# Design review: a minibinder against a NinX family protein

The surface covered by the binder combined exposed hydrophobic loop residues, a short stretch of strand and charged side chains on neighboring helices. It belonged to a NinX family phage protein from Chromobacterium haemolyticum, and the binder was a helical miniprotein of 91 residues.

Target sequence: MEMNGIETPTLTGAALDYAVAVASGQKNPQPGLDGGCVVSHGHTLHRFCPSTEWAHGGPLLDKFAVSVTPLSDAQWRAEEFITHETALGDEYLVATMRCIVMAELGQIVKVPEQLCRRDST

Starting binder: MTRREKVRMLLAMVESGDLDVEESKEAILDVVDYAMERAAGDPEMMEHLRRLRYLAGRFFDALAAGDEDLAEEIMEQMDEVHESIREVKRR

The predicted pose of the binder on its target:
Amino acid sequence: MEMNGIETPTLTGAALDYAVAVASGQKNPQPGLDGGCVVSHGHTLHRFCPSTEWAHGGPLLDKFAVSVTPLSDAQWRAEEFITHETALGDEYLVATMRCIVMAELGQIVKVPEQLCRRDST
Amino acid sequence: MTRREKVRMLLAMVESGDLDVEESKEAILDVVDYAMERAAGDPEMMEHLRRLRYLAGRFFDALAAGDEDLAEEIMEQMDEVHESIREVKRR
């Protein structure tokens, strides 16, 4: 599986979800058939969408102690407690998930090429 | 936001009842304890996390006491620990 190095502050969508899966220790994160990120639960693959779904992202906020400050109507700043790494995003979960990735994996992360490609969605 | 501005905001939240210091302290120490569990095989990281745990506990105690100067001083000390943690993670 070919991997691209991506700047963490620019991660969005499935690429961000994949990076979060790696940072949070999810099992077997990989591209799904429809271009999203999937993870293993037992022998079943499930969509993992922490950057857009509160059911997936919310529990991670408890584990990493991420604080959030609105900078404007359309921008959020997140800060992770252990490392004080920060990230920005145009959505609450995007900012917080980038922040977790920054804290755990750093400035550049390796993401499968299939999740980095622009497509018509 | 400066350290002083952050401390003043947190003290105002304690006074207004928007921040429960004891619940917040417990939550933060639980996060540090979880990080320490993951760092059990890394004595350098463990040393920094133990110091962070100690300073974080004192930080919330200073907030509970309304001691702005002490809270700011402890925040400065925690900033140094956070940088050390980032340096260890970069290796």

All structures and binding outcomes here were predicted by computation rather than measured.

At the start, binder I28, V32 and L52 gathered around target F81, while binder H82 and R86 hydrogen-bonded to the backbone of target F81 through T83. Binder V31 lay against target F64, A65 and I82, and binder R38 formed a salt bridge with target E104. Each variant was made from the incumbent, the best binder so far, and compared with it. Substitutions always refer to the binder.

## 1. Y34F+I85L

Y34 on helix 2 rested against target K63, and I85 on helix 4 against target I82 and T83. With Y34F+I85L engineered in, the target was predicted to find the binder a looser partner, and the starting design stayed. No reliable pose emerged, so the cost could have come from the lost hydroxyl, the altered branching or both.

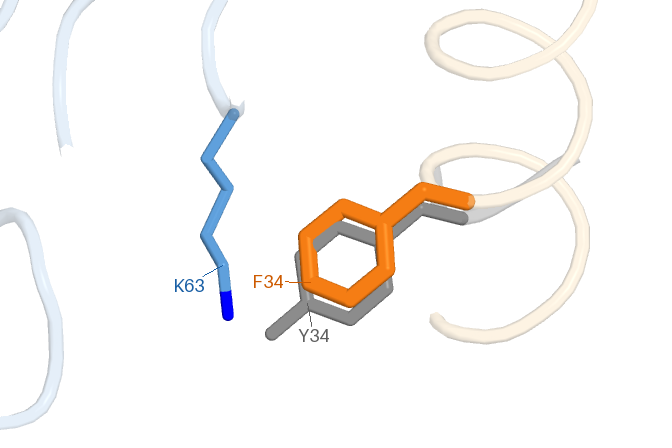
Y34F beside target K63, with the old side chain gray, the new one orange and target residues blue. Only one of the repeated predictions is pictured each time, with dashes for its possible hydrogen bonds; the description keeps to bonds found in a majority of the models.

## 2. Y34T+R86Q

Y34 touched target K63, while R86 on helix 4 lay along target T83 and E85 and hydrogen-bonded to the T83 backbone. When it came to Y34T+R86Q, predicted binding got much worse, and the pair was dropped. The binder could not be placed with confidence, perhaps because the shorter side chains fell short of their partners.

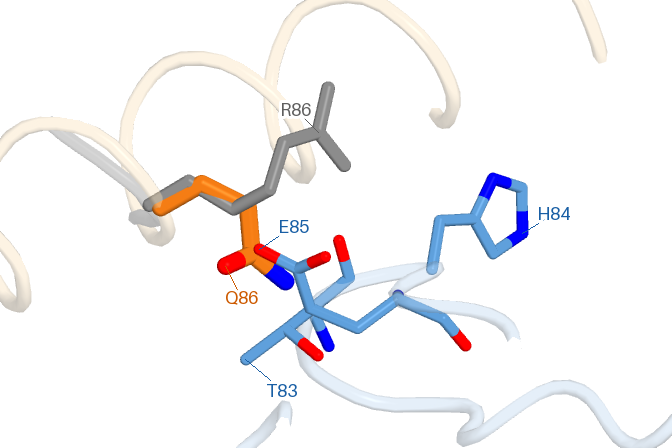
R86Q overlaid on the earlier pose, with target T83, H84 and E85.

## 3. I28L+H82R

I28 on helix 2 touched target F81. H82 on helix 4 contacted target F81, I82 and H84, hydrogen-bonding to H84 and to the backbone of the other two. Under I28L+H82R, modelled binding was far better, and this variant became the incumbent.

L28 still met target F81. R82 kept the bonds to target F81 and H84, lost the one to I82 and added contact with T83. Binder V31 gained target K63, while binder V31, V32 and A35 left target I82. Arginine's length may have let it follow the loop more closely, but neither substitution was tested alone.

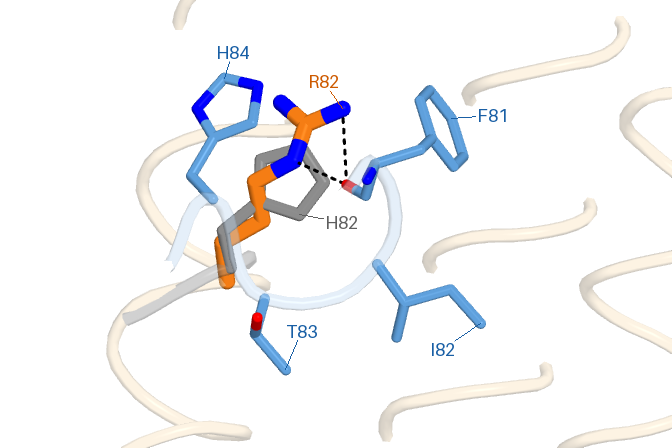
H82R with target F81, I82, T83 and H84.

## 4. D79Y+R82T

D79 on helix 4 only grazed target H84, whereas R82 ran along target F81 through H84. Judged against the incumbent, D79Y+R82T conferred greatly diminished predicted binding and was discarded. No dependable complex formed in the model. Threonine probably could not reach arginine's hydrogen-bond partners, though the bulky tyrosine may also have interfered.

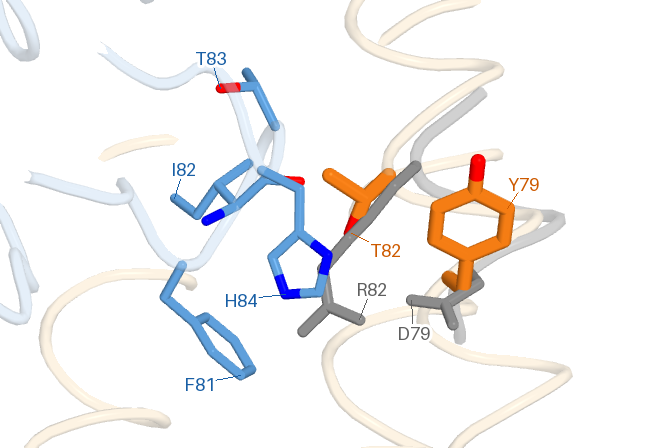
D79Y+R82T overlaid on the earlier pose, with target F81 through H84.

## 5. M78Q+R86K

M78 on helix 4 brushed target F81, and R86 contacted target T83 and E85. Computed binding for M78Q+R86K was essentially unaltered, so the incumbent stayed. Q78 made no lasting contact, and K86 still touched target T83 but lost the backbone bond and E85. Those interactions appeared dispensable, at least with a long, positive side chain retained.

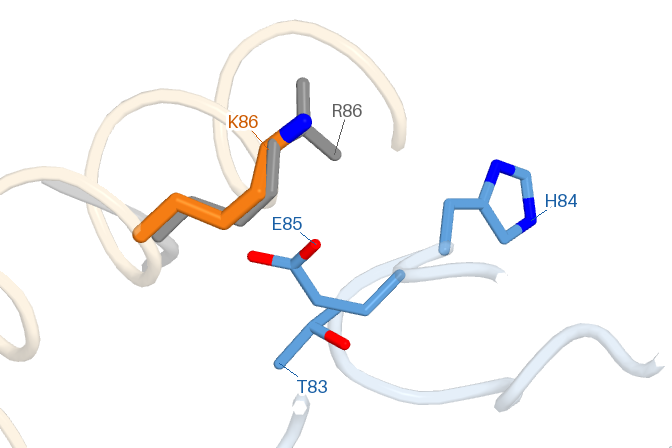
R86K with target T83, H84 and E85.

## 6. L52A+D79Q

L52 on helix 3 covered target F81 and I82, and D79 lay at the fringe of target H84. With L52A+D79Q, the binder was predicted to underperform the incumbent by a wide margin and was set aside. Its position was unresolved. Alanine plausibly left a gap over the hydrophobic loop, although D79Q could have contributed.

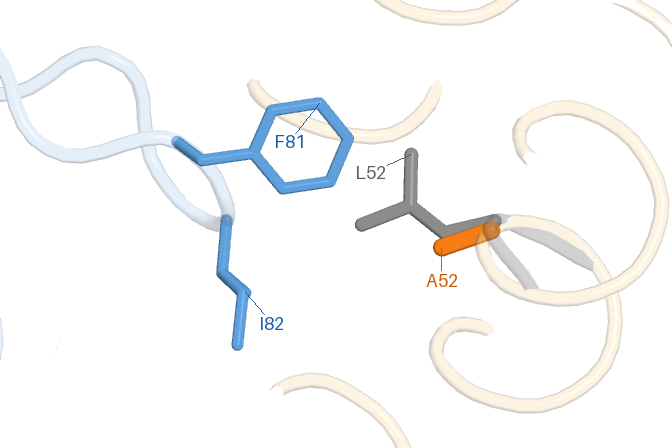
L52A overlaid on the earlier pose, with target F81 and I82.

## 7. R82V

R82 hydrogen-bonded to target H84 and the F81 backbone. With R82V alone built in, the target was expected to find the binder a far looser partner, and arginine stayed. No trustworthy pose remained. This isolated binder position 82: short, branched valine has no side-chain donors and presumably could not hold the loop.

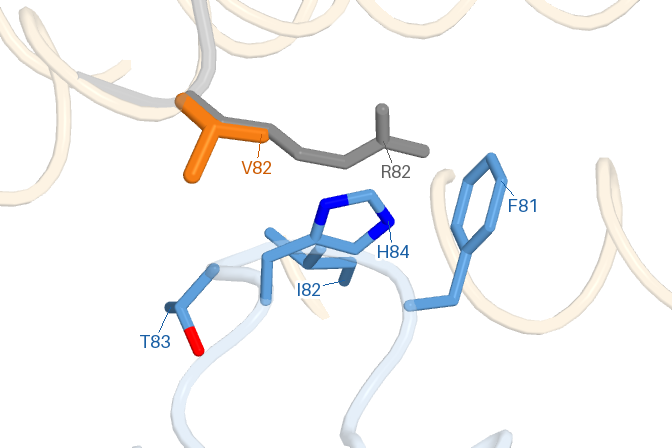
R82V overlaid on the earlier pose, with target F81 through H84.

## 8. A56L+M78A

A56 on helix 3 and M78 each made glancing contact with target F81. For A56L+M78A, predicted binding stayed about where it was, and neither was kept.

L56 settled against target F81, while A78 had no stable contact. Binder Y34 bonded to the target S24 backbone, and binder R86 and K89 formed salt bridges with target E85 and E104, respectively. Target T83 lost its contact with binder R82 and its backbone bond to binder R86. Gains and losses may have cancelled.

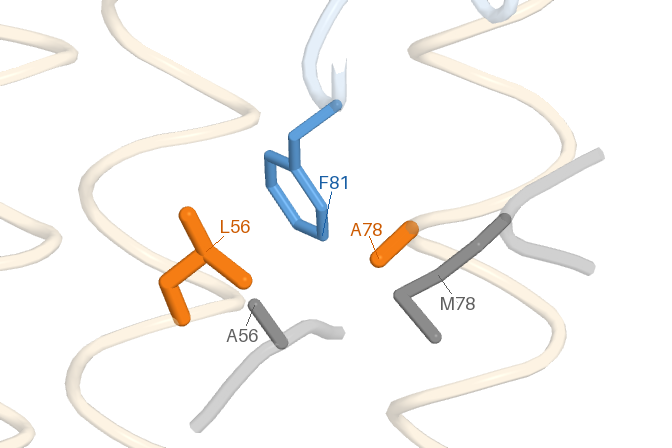
A56L+M78A with target F81.

## 9. L52V+R82M

L52 sat against target F81 and I82, and R82 bonded to the same loop. Relative to the incumbent, L52V+R82M conferred sharply reduced modelled binding and was rejected. There was no credible pose to inspect. Methionine offers length without arginine's charge or donors, and valine shortens the hydrophobic cover, so either could have been responsible.

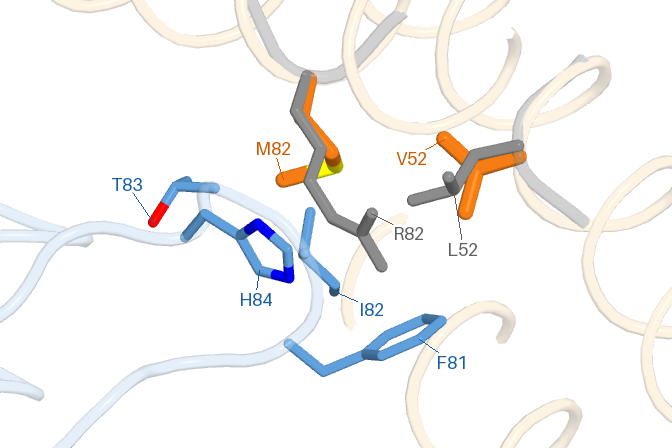
L52V+R82M overlaid on the earlier pose, with target F81 through H84.

## 10. D30E+L52F

D30 on helix 2 had no persistent target contact, while L52 met target F81 and I82. The computation for D30E+L52F gave tighter binding, and both entered the incumbent.

E30 made no steady contact either, and F52 kept leucine's partners. Binder V32 regained target I82, binder R38 reached target F64, and binder R82 bonded to the target I82 backbone. Packing was lost between binder R82, I85 and K89 and target F81, I82 and T83, respectively. The larger ring probably covered the hydrophobic patch better, though its effect was not separated from D30E.

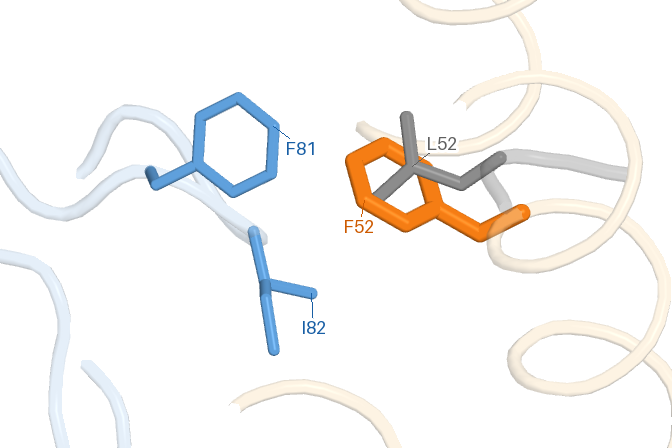
L52F with target F81 and I82.

## 11. Y34W+M78E

Y34 leaned on target K63, and M78 skimmed target F81. On assessment, Y34W+M78E fell far below the incumbent in predicted binding and was dropped. Its placement was uncertain. The larger indole might have crowded the interface, or glutamate's charge might have been unfavorable beside the target's phenyl ring.

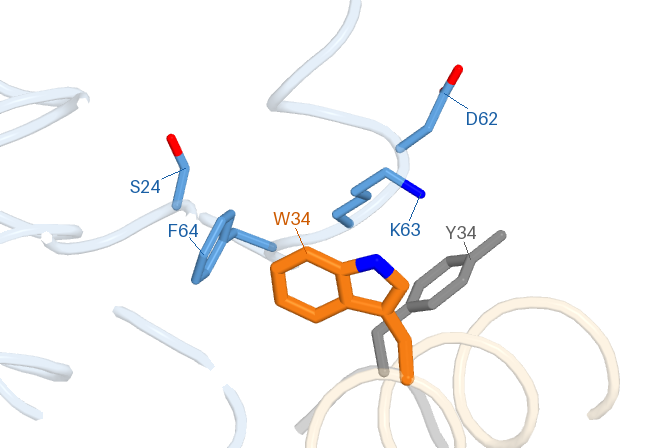
Y34W overlaid on the earlier pose, with target S24, D62, K63 and F64.

## 12. D79L+R82G

D79 scarcely reached target H84, while R82 bonded to it and to the target F81 and I82 backbone. Given D79L+R82G, the target was predicted to find the binder a much looser partner, and the incumbent stood. No clear pose emerged. Removing the arginine side chain was the likelier cause, and glycine may also have destabilized helix 4.

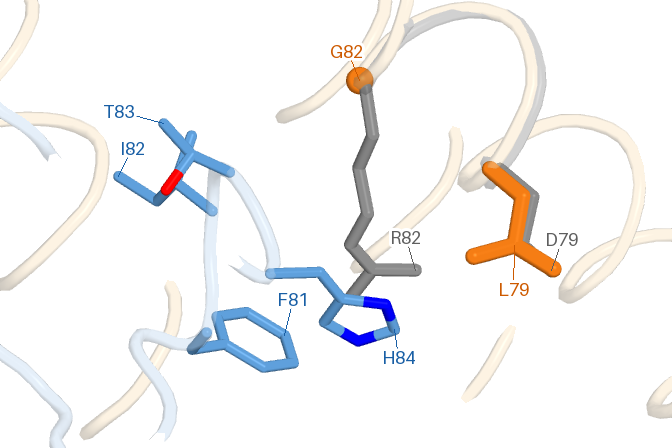
D79L+R82G overlaid on the earlier pose, with target F81 through H84.

## 13. K89I

In this incumbent, K89 near the end of helix 4 touched target A103, bonded to its backbone and formed a salt bridge with target E104. When it came to K89I, computed binding got far worse, so lysine stayed. The complex was no longer well defined, plausibly because isoleucine could supply neither polar interaction.

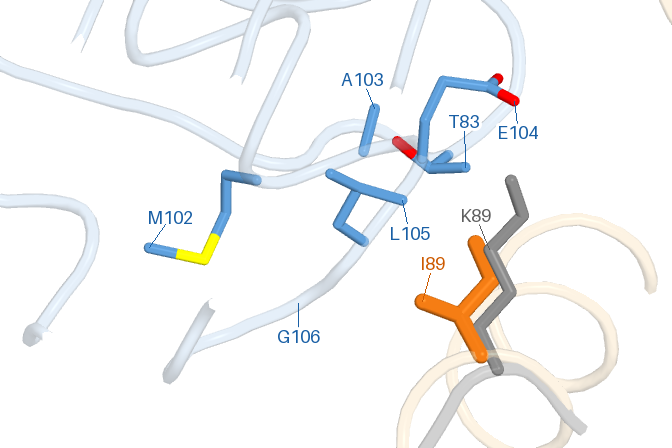
K89I overlaid on the earlier pose, with target T83 and M102 through G106.

## 14. Y34M+I85V

Y34 contacted target K63, while I85 now only brushed target I82 and T83. Under Y34M+I85V, predicted binding was much worse, and neither was retained. No reliable contacts could be read. Flexible methionine may have supported the target lysine less well than a flat ring, but the smaller valine could also have mattered.

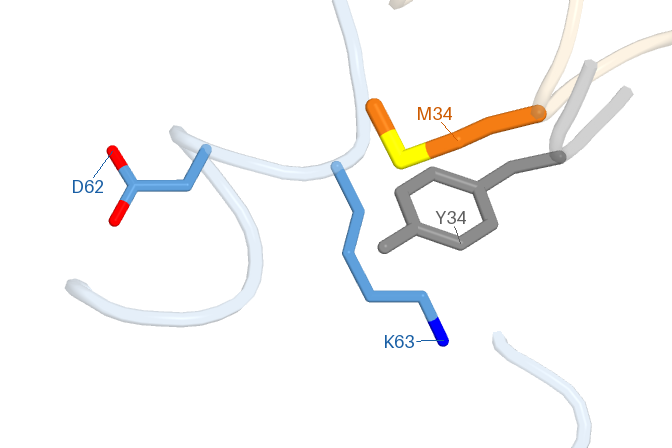
Y34M with target D62 and K63.

## 15. F52Y+K89H

F52 covered target F81 and I82, and K89 engaged target A103 and E104. Judged against the incumbent, F52Y+K89H conferred far weaker expected binding and was discarded. The model found no convincing arrangement. Tyrosine may have buried a hydroxyl unfavorably, while short, mostly neutral histidine probably could not replace the salt bridge.

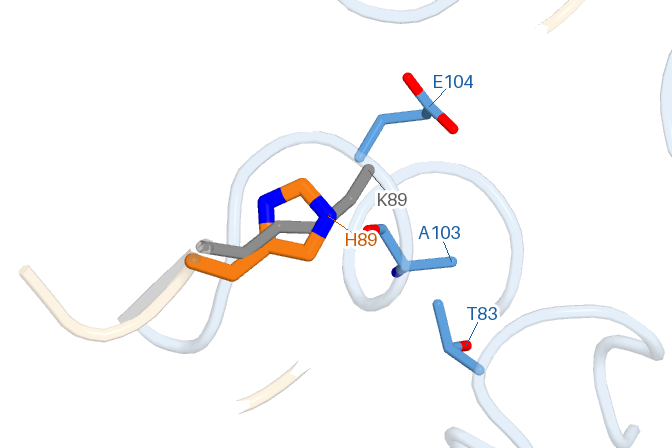
K89H overlaid on the earlier pose, with target T83, A103 and E104.

## 16. A56T

A56 on helix 3 had no consistent target contact in this incumbent. Computed binding for A56T was tighter, and it was carried forward. T56 reached target F81, binder Y34 added target F64, and binder K89 regained target T83. Threonine may have filled a small gap. Leucine had also reached F81 without a net gain, though alongside M78A and before D30E+L52F, so contact alone did not guarantee improvement.

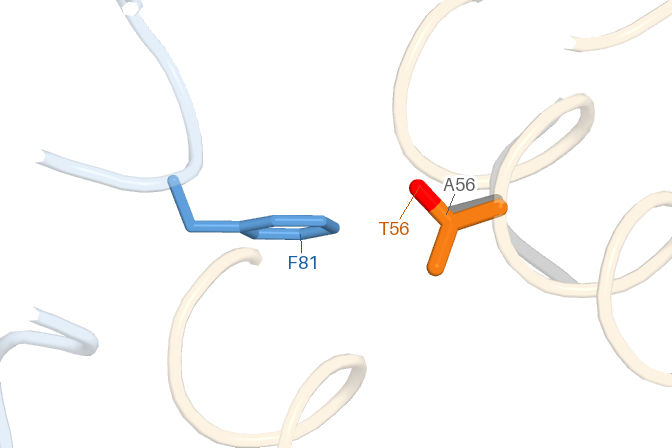
A56T with target F81.

## 17. Y34W

Y34 now lay against target K63 and F64. Assessed with Y34W alone, the binder was predicted to perform like the incumbent, and tyrosine stayed. W34 kept the same partners, suggesting room for a larger ring. That pointed toward M78E as the problem in variant 11, although that variant had also lacked T56.

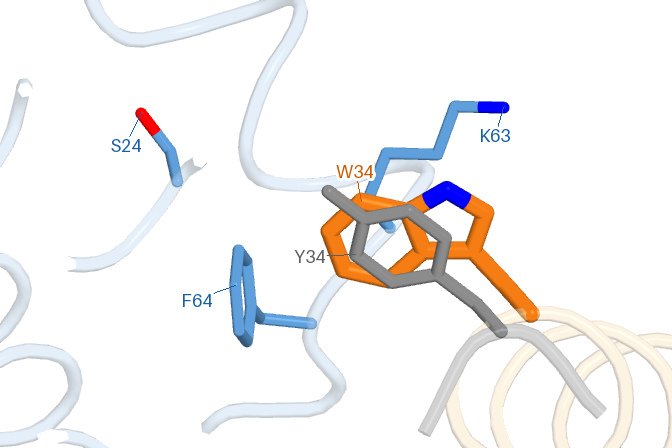
Y34W with target S24, K63 and F64.

## 18. R82Y

R82 stretched over target I82, T83 and H84, bonding to H84 and the F81 backbone. With R82Y engineered in, the target was predicted to find the binder a far looser partner, and arginine stayed. No secure pose emerged. A rigid, neutral ring apparently could not reproduce arginine's hydrogen bonds, despite its size.

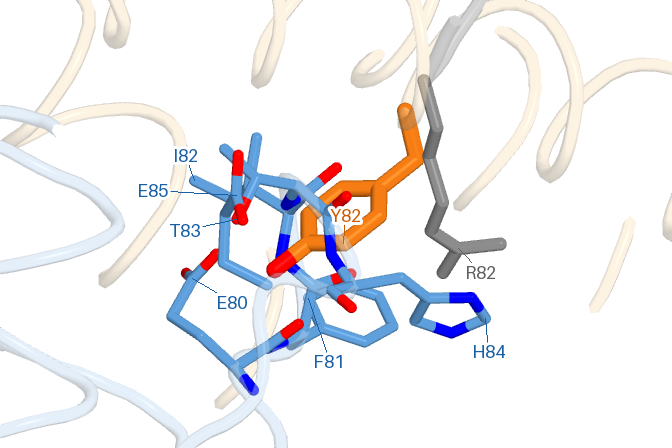
R82Y overlaid on the earlier pose, with target E80 through E85.

## The resulting design

The best design carried I28L+D30E+L52F+A56T+H82R. Its predicted binding was far better than the start's, and its interface was modelled with confidence.

Final binder: MTRREKVRMLLAMVESGDLDVEESKEALLEVVDYAMERAAGDPEMMEHLRRFRYLTGRFFDALAAGDEDLAEEIMEQMDEVRESIREVKRR

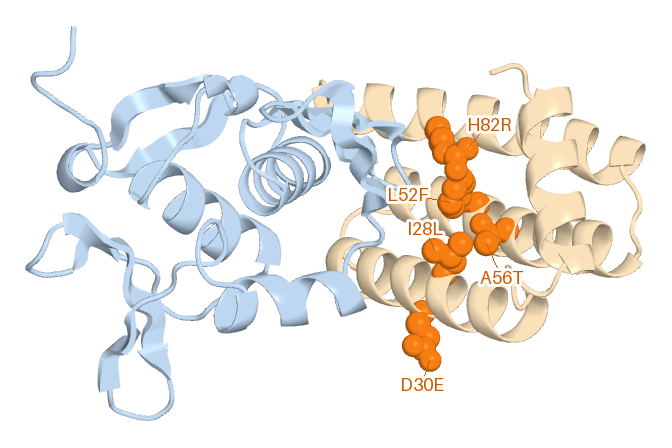
The whole final complex, with the target pale blue, the binder pale orange and side chains that differ from the start as orange spheres.

## What this target wanted

The predictions favored hydrophobic cover over target F81 and I82, supplied by binder L28, V32, F52, T56 and M78. Leucine or phenylalanine suited binder position 52, whereas alanine, valine and tyrosine appeared only in losing pairs. Threonine beat alanine at 56, and negative charge at 78 was suspect.

They also favored long hydrogen-bond donors along the target loop's backbone, above all arginine at binder position 82. Valine and tyrosine there were strongly disfavored alone, as were threonine, methionine and glycine in pairs. Binder position 86 appeared to accept arginine or lysine.

Around target K63 and F64, the favored designs held binder V31 and tyrosine at 34, where tryptophan did about as well. Near target A103 and E104 they held positive side chains, binder R38 and K89. The changes to avoid most clearly, on these predictions, were giving up binder R82 and making binder position 89 hydrophobic.